Engineer: This site on a YjcQ family protein from Bacillota mixes aromatic and aliphatic helix surfaces with charges of both signs, beside a lysine-bearing tail. How does an antibody Fv cover the greasy parts while accommodating those charges?

The target sequence is: MAKNDYYTVVYYVLSYLYECLKAGQKPKREILDLSTYPEKISDEYLIYIYKNLTNDKYLDGITFVSLPRLGIDKNLEYFKNYEDAVITPKGIEFLQENSLMRKAYDIVKDFKPW

The starting Fv, heavy chain (HC) then light chain (LC), is: VH: QVQLQESGPGLVKPSETLSLTCTVSGGSVSYGFRDWGWIRQPPGKGLEWIGSIHVFGFTKYNPSLKSRVTISVDTSKNQFSLKMNSMTAADTAVYYCARIDYGRRRRGRRGRASYFDYWGQGTLVTVSS VL: QSALTQPPSVSGAPGQRVAISCTGSSANIGAGNAVHWYQQLPRTAPKLLIYGNNKRPSGVPDRFSGSQSGTSASLVITGLQPEDEADYFCQSWDDSLDADVFGTGTKVTVL

Modelled complex:
Amino acid sequence: MAKNDYYTVVYYVLSYLYECLKAGQKPKREILDLSTYPEKISDEYLIYIYKNLTNDKYLDGITFVSLPRLGIDKNLEYFKNYEDAVITPKGIEFLQENSLMRKAYDIVKDFKPW
Amino acid sequence: QVQLQESGPGLVKPSETLSLTCTVSGGSVSYGFRDWGWIRQPPGKGLEWIGSIHVFGFTKYNPSLKSRVTISVDTSKNQFSLKMNSMTAADTAVYYCARIDYGRRRRGRRGRASYFDYWGQGTLVTVSS
Amino acid sequence: QSALTQPPSVSGAPGQRVAISCTGSSANIGAGNAVHWYQQLPRTAPKLLIYGNNKRPSGVPDRFSGSQSGTSASLVITGLQPEDEADYFCQSWDDSLDADVFGTGTKVTVL
């Protein structure tokens, strides 16, 4: 399983949010926007990941933005309000019960950002 | 300050199961970026890693011991435990529990950086008929 | 047959410099796995001395230093003191064994 594998990044994001929740601390934008991630994550991949996390109800509190761009077919897409992100009970269950989370943890633990 | 204390029987008969518990104080086994481990040391000899556990139940075992080792965690008691089946005289050792922490790796760097930052005082387990 | 080999003993007079080698392979230190060092005073549990090749935990004197190069690592004690008489172990992850491994151990004797 690679560092940029979907489930590795999902573990990284959800486990960070869970520790923030338990500690009563707001998450940091630079962790959640993956700008400090050990491998480069494209903007398109970042959006894909957070769209799925939101659609699967694993996290809440962030806002999707889609804006038209002059002369460009594709909208400018991004998420905002990362500091308002919160893991849901469904996300907590996923972290503990999904069969790939053990392998993801084994990778993430060596480069924890917090 | 985090403190770890091993507890369990000091004498085990050959072929029986060792059961040890480590009680953690001044810290929590529930923290998601700490692992908890067992290490042993035969009298007058070196150290051997047995295995580790994460609060979600993710275990990693020394393959040389894996077939007879089980590590578990009990968050309600802030404890983690070791069971080792089929004990022999070669298993006589001081058994330590320890907290595992991880070094931060810079971007693009590979490799593991786990280390044992706090240790219990150890408990001698003698396997004798 | 040990994955991390250390000299059995080294000695020095008070104030001298001693070095302890930890010889590994491409499966452990050479794979980029960090080296950690532990001090074990007589009849006590090991204590973390150096982590991440060269970092000192709070409370460890700066006369202790670690380094890593290639497949090997070294612990250096400068200004040797009588209380430094102990066993010293290196530790790293081994990719081939799929295990944490400890070095064979070195007894430091202060003359």
């Amino acid at each position: 399983m690679a560092k940029n594998d979907y489930y590795t990044v999902v573990y990284y994001v959800l486990s960070y949010l869970y520790e923030c929740l338990k500690a009563g601390q707001k998450p940091k934008r630079e962790i959640l926007d993956l700008s400090t991630y050990p491998e480069k994550i494209s903007d398109e991949y970042l959006i894909y990941i957070y769209k799925n996390l939101t659609n699967d109800k694993y996290l809440d509190g962030i806002t999707f933005v889609s804006l038209p761009r002059l002369g460009i077919d594709k909208n400018l897409e991004y998420f905002k309000n990362y500091e308002d992100a919160v893991i849901t009970p469904k996300g907590i269950e996923f972290l503990q019960e999904n069969s790939l989370m053990r392998k993801a943890y084994d990778i993430v633990k060596d480069f924890k950002p917090w | 300050q985090v403190q770890l204390q091993e507890s369990g029987p000091g004498l085990v008969k050959p072929s029986e199961t060792l059961s040890l518990t480590c009680t953690v104080s001044g810290g929590s086994v529930s923290y998601g970026f700490r692992d908890w481990g067992w290490i042993r040391q035969p009298p007058g000899k070196g150290l051997e890693w047995i295995g580790s556990i994460h609060v979600f139940g993710f275990t990693k075992y020394n393959p040389s011991l894996k077939s007879r080792v089980t590590i578990s965690v009990d968050t309600s008691k802030n404890q983690f435990s070791l069971k080792m089946n089929s004990m022999t005289a070669a298993d006589t050792a001081v058994y330590y529990c320890a907290r595992i922490d991880y070094g931060r790796r810079r971007r693009g760097r590979r490799g593991r950086a786990s280390y044992f930052d706090y240790w219990g005082q150890g408990t001698l387990v003698t396997v004798s008929s | 047959q040990s994955a991390l080999t250390q000299p059995p003993s080294v000695s020095g007079a008070p104030g001298q410099r001693v070095a302890i080698s930890c010889t590994g392979s491409s499966a452990n230190i050479g794979a980029g796995n960090a080296v950690h060092w532990y001090q074990q005073l007589p009849r006590t549990a090991p204590k973390l001395l150096i982590y991440g090749n060269n970092k000192r935990p709070s409370g460890v004197p700066d006369r202790f230093s670690g380094s890593q190069s290639g497949t090997s690592a070294s612990l250096v004690i400068t200004g040797l003191q009588p209380e430094d008489e102990a066993d010293y172990f290196c530790q790293s992850w081994d990719d081939s064994l799929d295990a944490d491994v400890f070095g064979t151990g070195t007894k430091v004797t202060v003359l």

Analyst: Every structure and outcome here is computed by a structure prediction model, with nothing measured in a lab. Numbering runs sequentially along each chain, without an antibody scheme. The starting Fv, our first reference, makes its modelled contacts through the three HC loops.

Engineer: Take HC Phe58Tyr with Arg110Asp. Phe58 lies against target Tyr11, Met101, Arg102 and Tyr105, while Arg110 has no stable partner. What happens?

Analyst: The mutant is predicted to bind more weakly. HC Tyr58 hydrogen-bonds to the target's Leu95 backbone and keeps Arg102 and Tyr105, but loses Tyr11 and Met101. HC Phe56 also loses target Tyr11, and HC Asp110 finds no partner. The hydroxyl may cost more packing than it repays, though two mutations share this result.

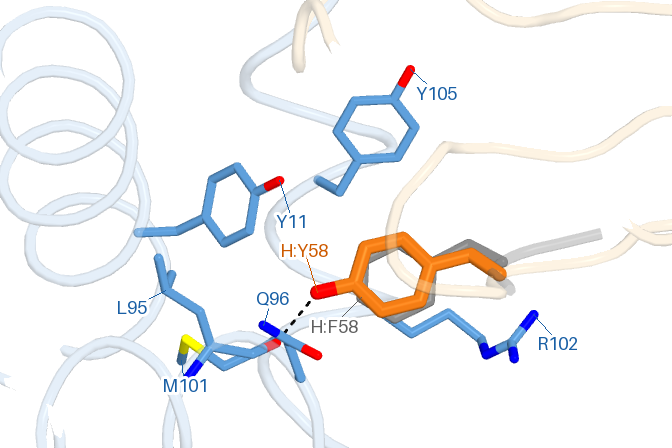
HC Phe58Tyr near target Tyr11, Leu95, Met101, Arg102 and Tyr105, with the old side chain gray, the new one orange and target residues blue. Dashes in these pictures mark polar contacts in a single prediction; the discussion ignores those that don't recur across predictions.

Engineer: What about HC Tyr31Thr? That CDR-H1 ring rests on target Glu19.

Analyst: The modelled interface deteriorates sharply, leaving no reliable placement of the Fv. A short, branched threonine probably cannot replace the broad surface that the ring lays against the glutamate.

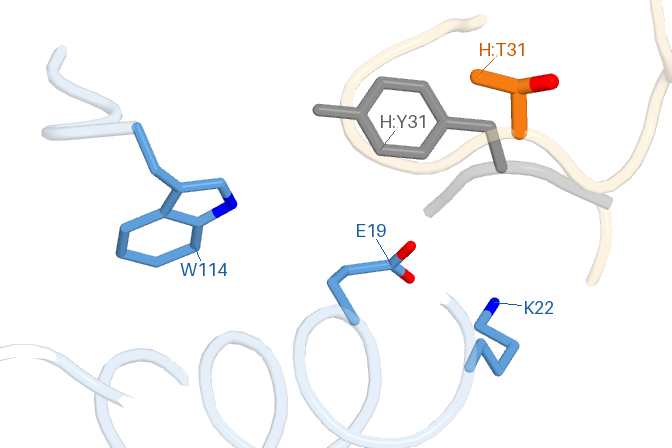
HC Tyr31Thr, overlaid on the reference pose, with target Glu19, Lys22 and Trp114.

Engineer: Suppose we combine HC Ser30Ile and Phe58Asn. Ser30 makes a backbone hydrogen bond to target Lys22, and Phe58 has its contacts around target Tyr11 and Met101.

Analyst: That scores far below the reference, with a pose too uncertain to read. Replacing a well-packed ring with a small polar amide is a plausible cause, but the isoleucine could contribute.

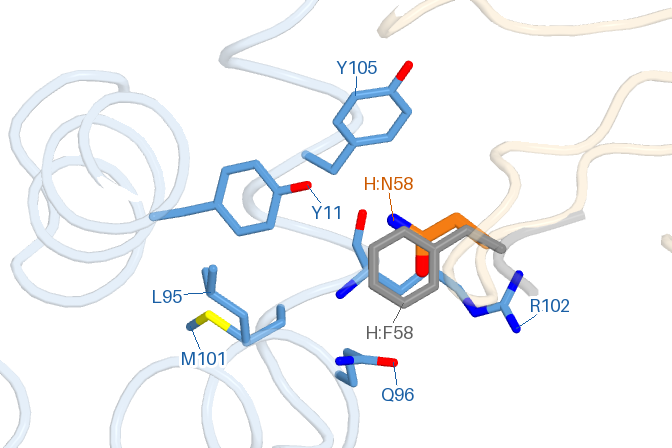
HC Phe58Asn, overlaid on the reference pose, among target Tyr11, Met101, Arg102 and Tyr105.

Engineer: And HC Ser30Thr with Gly57Arg? Both original residues form backbone hydrogen bonds, to target Lys22 and Arg102 respectively.

Analyst: The pair is expected to hurt badly, and no dependable pose emerges. Arginine might strain the CDR-H2 turn or repel target Arg102, although its effect cannot be separated from the threonine's.

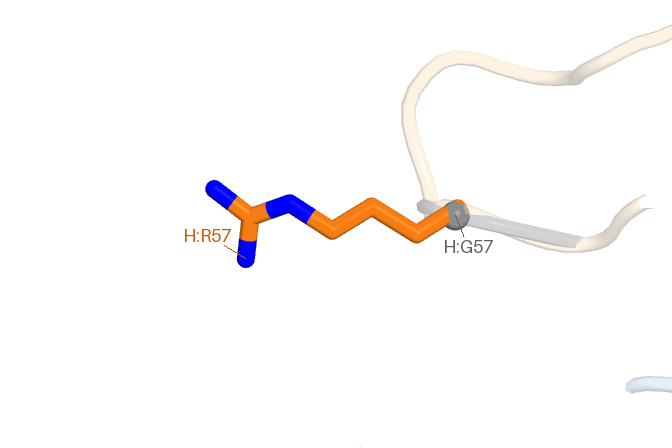
HC Gly57Arg, overlaid on the reference pose, with no target residue near enough to draw.

Engineer: In CDR-H3, consider HC Tyr102Asn plus Arg112Lys. Tyr102 leans on target Lys109, and Arg112 pairs with target Asp106 while sitting near that same lysine.

Analyst: Predicted binding is much weaker, and the contacts cannot be trusted. Asparagine offers less nonpolar surface, and lysine keeps the charge without arginine's spread of hydrogen-bond donors. Either could matter.

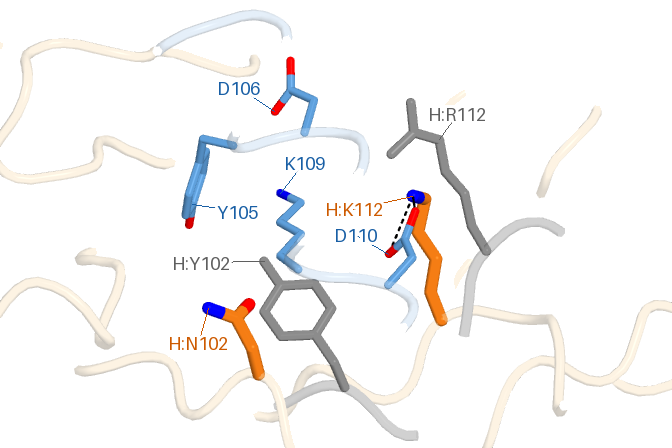
HC Tyr102Asn and Arg112Lys with target Tyr105, Asp106, Lys109 and Asp110.

Engineer: How does HC Gly57Leu fare alone, at the residue whose backbone bonds to target Arg102?

Analyst: It falls far below the reference, with no settled pose. Leucine is uncharged, so repulsion cannot explain both replacements here. The turn more likely needs glycine's backbone freedom or small size.

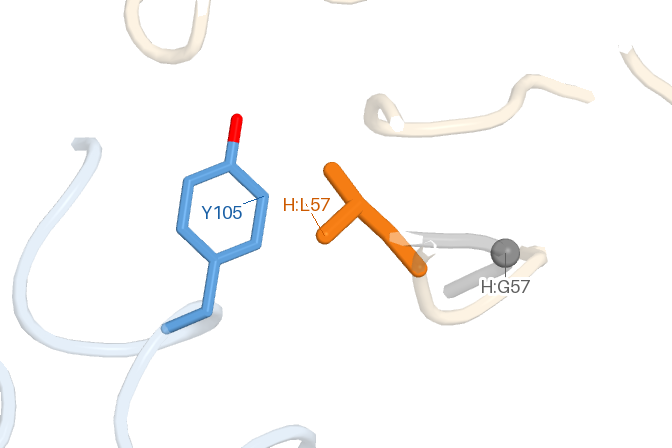
HC Gly57Leu, overlaid on the reference pose, near target Tyr105.

Engineer: What if one ring replaces another, as in HC Tyr31His and His54Tyr? The originals touch target Glu19 and Tyr105 respectively.

Analyst: The modelled interface deteriorates greatly, and the Fv has no convincing position. Ring size may matter, since one shrinks and the other grows, but neither mutation is isolated.

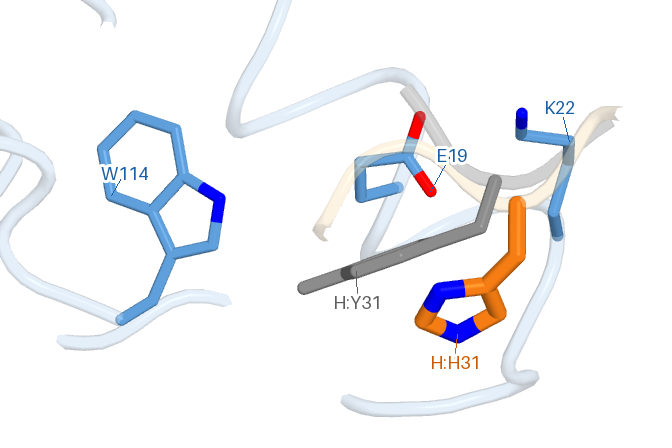
HC Tyr31His, overlaid on the reference pose, with target Glu19, Lys22 and Trp114.

Engineer: Now HC Arg34Gln with Arg110Asp. Arg34 sits close to the positive target Lys112, and Arg110 has no lasting contact.

Analyst: This mutant is predicted to bind more tightly and becomes the reference. HC Gln34 only grazes target Tyr105, while HC Asp110 forms a salt bridge with target Lys3. HC Tyr102 and Ala113 gain contacts with the target's own Asp110. Two links disappear, from HC Asp35 to target Lys109 and from HC Arg107 to the target's Tyr37 backbone. Less positive charge near the target's lysines probably helps, though the credit belongs to the pair.

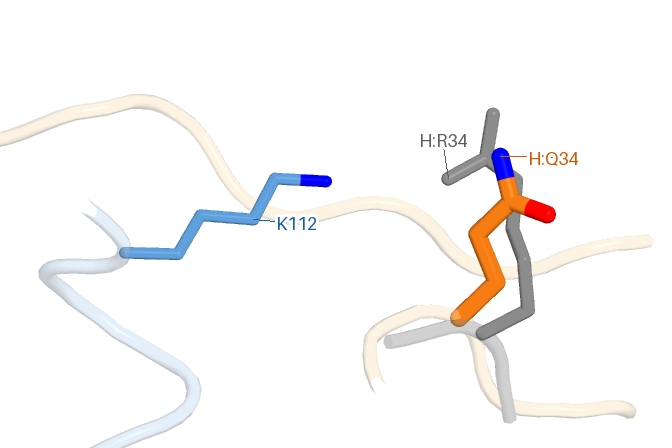
HC Arg34Gln beside target Lys112.

Engineer: From there, what does HC Tyr102Thr do? The ring now touches target Lys109 and Asp110.

Analyst: The modelled interface improves, so threonine is carried forward. It still lies against target Lys109 and adds a hydrogen bond to its backbone. HC Asp35 regains its bridge to that lysine, HC Lys60 pairs with target Asp106, and HC Phe33 packs against target Tyr105. HC Asp101 loses its bridge to target Lys112. The smaller residue may let the neighboring loops settle differently.

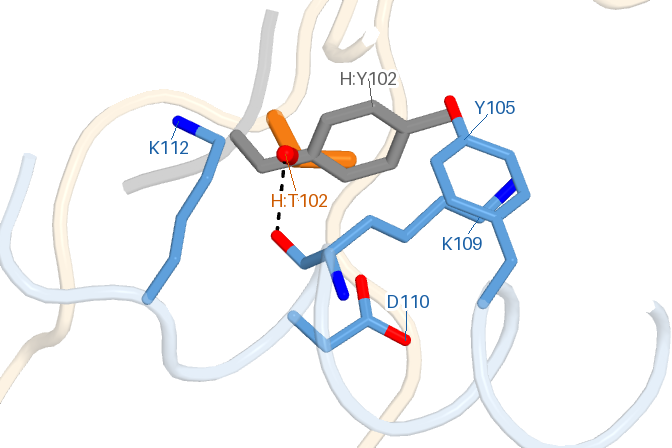
HC Tyr102Thr with target Tyr105, Lys109, Asp110 and Lys112.

Engineer: Try HC Phe58Tyr with Thr102Tyr. Phe58 still covers target Tyr11, Met101, Arg102 and Tyr105, and Thr102 holds target Lys109.

Analyst: The combination is expected to hurt considerably. HC Tyr58 again trades target Tyr11 and Met101 for the Leu95 backbone, and HC Phe56 again loses Tyr11. HC Tyr102 touches target Lys109 without the hydrogen bond. The gains at HC Phe33 and Lys60 vanish, though the HC Asp101 bridge returns. The repeated packing loss casts suspicion on the hydroxyl at 58, but undoing the threonine may also cost something.

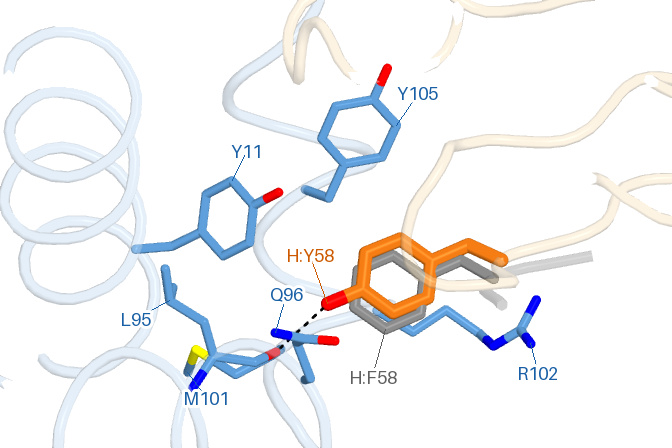
HC Phe58Tyr among target Tyr11, Leu95, Met101, Arg102 and Tyr105.

Engineer: What about HC His54Met and Phe58Asp? Both rings contact target Tyr105, and Phe58 also reaches Tyr11, Met101 and Arg102.

Analyst: This scores far below the reference and yields no trustworthy pose. Aspartate might seem a partner for target Arg102, but it would put a charge against largely nonpolar surface. Losing the histidine ring could add to the damage.

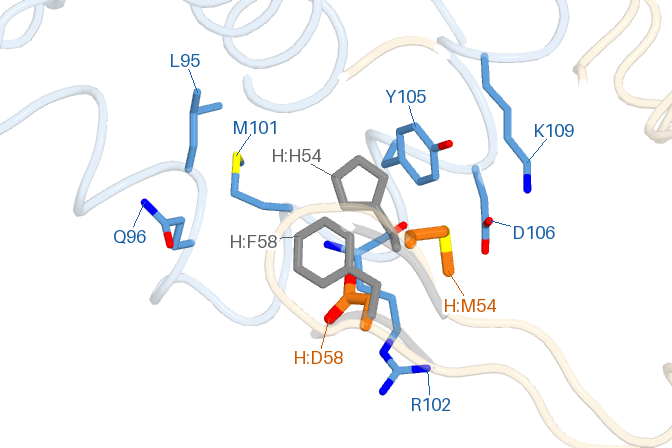
HC Phe58Asp and His54Met, overlaid on the reference pose, with target Met101, Arg102 and Tyr105.

Engineer: Consider HC Thr102Tyr with Ser114Gly. Thr102 touches target Lys109 and bonds to its backbone, while Ser114 only brushes target Lys109 and Asp110.

Analyst: The mutant scores above the reference and replaces it. HC Tyr102 both packs against and hydrogen-bonds to target Lys109, HC Gly114 skims target Asp110, and HC Arg104 gains packing on target Pro113. Only Gly114 distinguishes this from the earlier Tyr102 reference that threonine surpassed, so the glycine helps in this setting, perhaps by giving the loop room or flexibility.

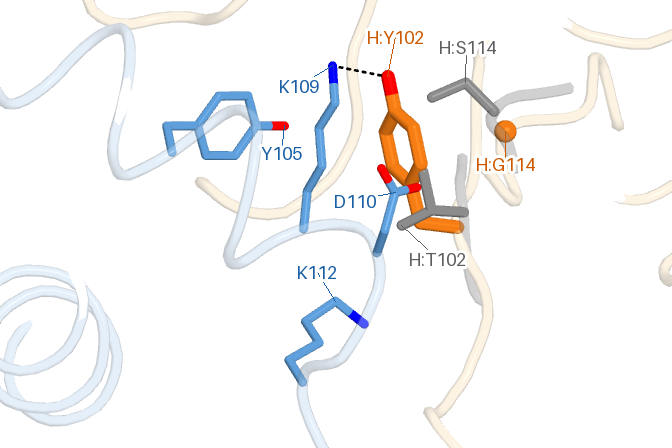
HC Thr102Tyr and Ser114Gly with target Tyr105, Lys109, Asp110 and Lys112.

Engineer: How about HC Ser30Glu with Tyr102Gln? Ser30 has its backbone bond to target Lys22, and Tyr102 has both contacts with target Lys109.

Analyst: It is predicted to bind much more weakly, with no credible pose. Glutamine may cover the lysine less well than tyrosine or threonine, or glutamate may disturb CDR-H1. No contacts are available to decide between them.

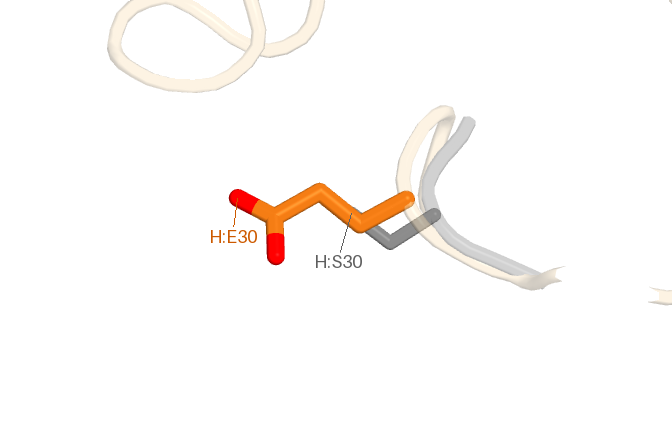
HC Ser30Glu, overlaid on the reference pose, with no target residue close enough to show.

Engineer: And HC Arg105Asp? The arginine lies on target Phe111 and shares a backbone-to-backbone hydrogen bond with target Lys112.

Analyst: The modelled interface deteriorates. HC Asp105 holds no consistent contact, and HC Arg112 ends up near the like charge of target Lys109. The long arginine probably supplies packing that aspartate cannot, so removing positive charge is no general recipe.

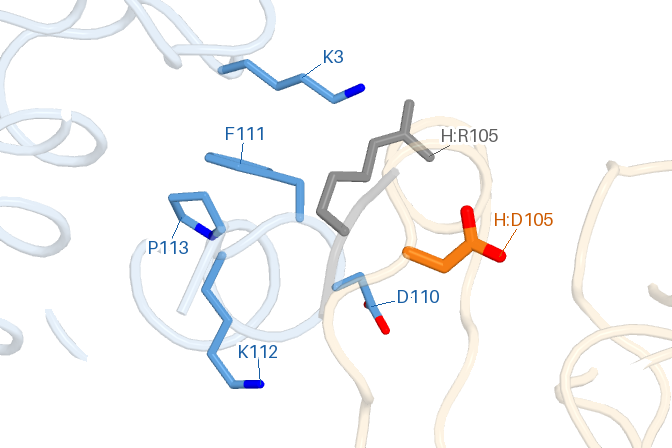
HC Arg105Asp with target Lys3, Asp110, Phe111, Lys112 and Pro113.

Engineer: What does HC Phe56Met do? That ring nestles among target Tyr11, Tyr18, Leu95 and Gln96.

Analyst: It is expected to hurt. Methionine keeps only target Gln96, suggesting that this patch needs a broad, flat ring as well as hydrophobicity.

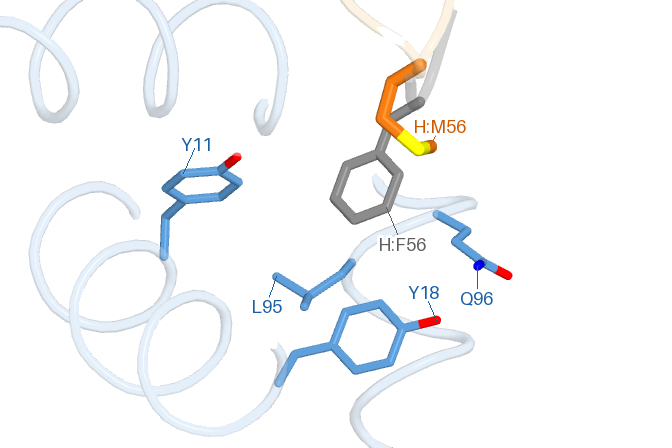
HC Phe56Met among target Tyr11, Tyr18, Leu95 and Gln96.

Engineer: Which design comes out best overall?

Analyst: The one carrying HC Arg34Gln, Arg110Asp and Ser114Gly, with Tyr102 restored and the LC unchanged. It scores far above the start, and its predicted interface is confident.

Its sequence is: VH: QVQLQESGPGLVKPSETLSLTCTVSGGSVSYGFQDWGWIRQPPGKGLEWIGSIHVFGFTKYNPSLKSRVTISVDTSKNQFSLKMNSMTAADTAVYYCARIDYGRRRRGRDGRAGYFDYWGQGTLVTVSS VL: QSALTQPPSVSGAPGQRVAISCTGSSANIGAGNAVHWYQQLPRTAPKLLIYGNNKRPSGVPDRFSGSQSGTSASLVITGLQPEDEADYFCQSWDDSLDADVFGTGTKVTVL

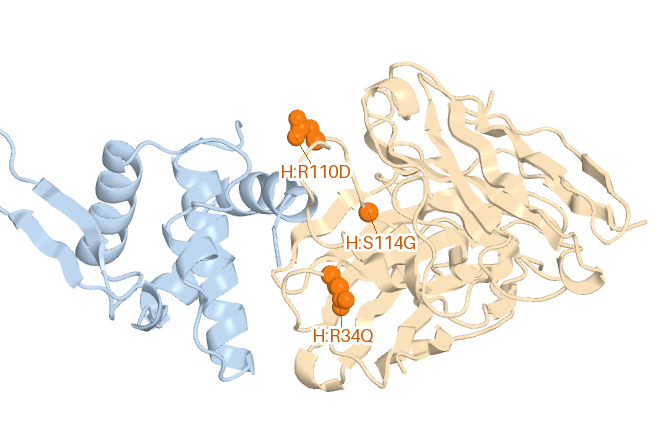
The final complex, with the target pale blue, the binder pale orange and side chains that differ from the start as orange spheres.

Engineer: So what does this target want from a binder?

Analyst: The predictions favor phenylalanines at HC 56 and 58 over the patch around target Tyr11, Leu95 and Met101, with glycine between them. They favor HC Tyr31 against target Glu19. HC Phe33 and His54 flank target Tyr105 and HC Ser30 bonds to target Lys22, though none is changed alone.

Around the charged helix and tail, the favored design pairs HC Asp35 with target Lys109, HC Asp110 with target Lys3, and HC Lys60 and Arg112 with target Asp106. It keeps HC 34 neutral and HC Arg105 on target Phe111. HC 102 suits threonine, or tyrosine when accompanied by Gly114.

The predictions argue against polar groups at HC 58, bulk at 57, losing the rings at 31 or 56, and acid at 105. Amides at HC 102 and positive charge beside target Lys112 also look unfavorable, though that evidence comes only from paired mutations.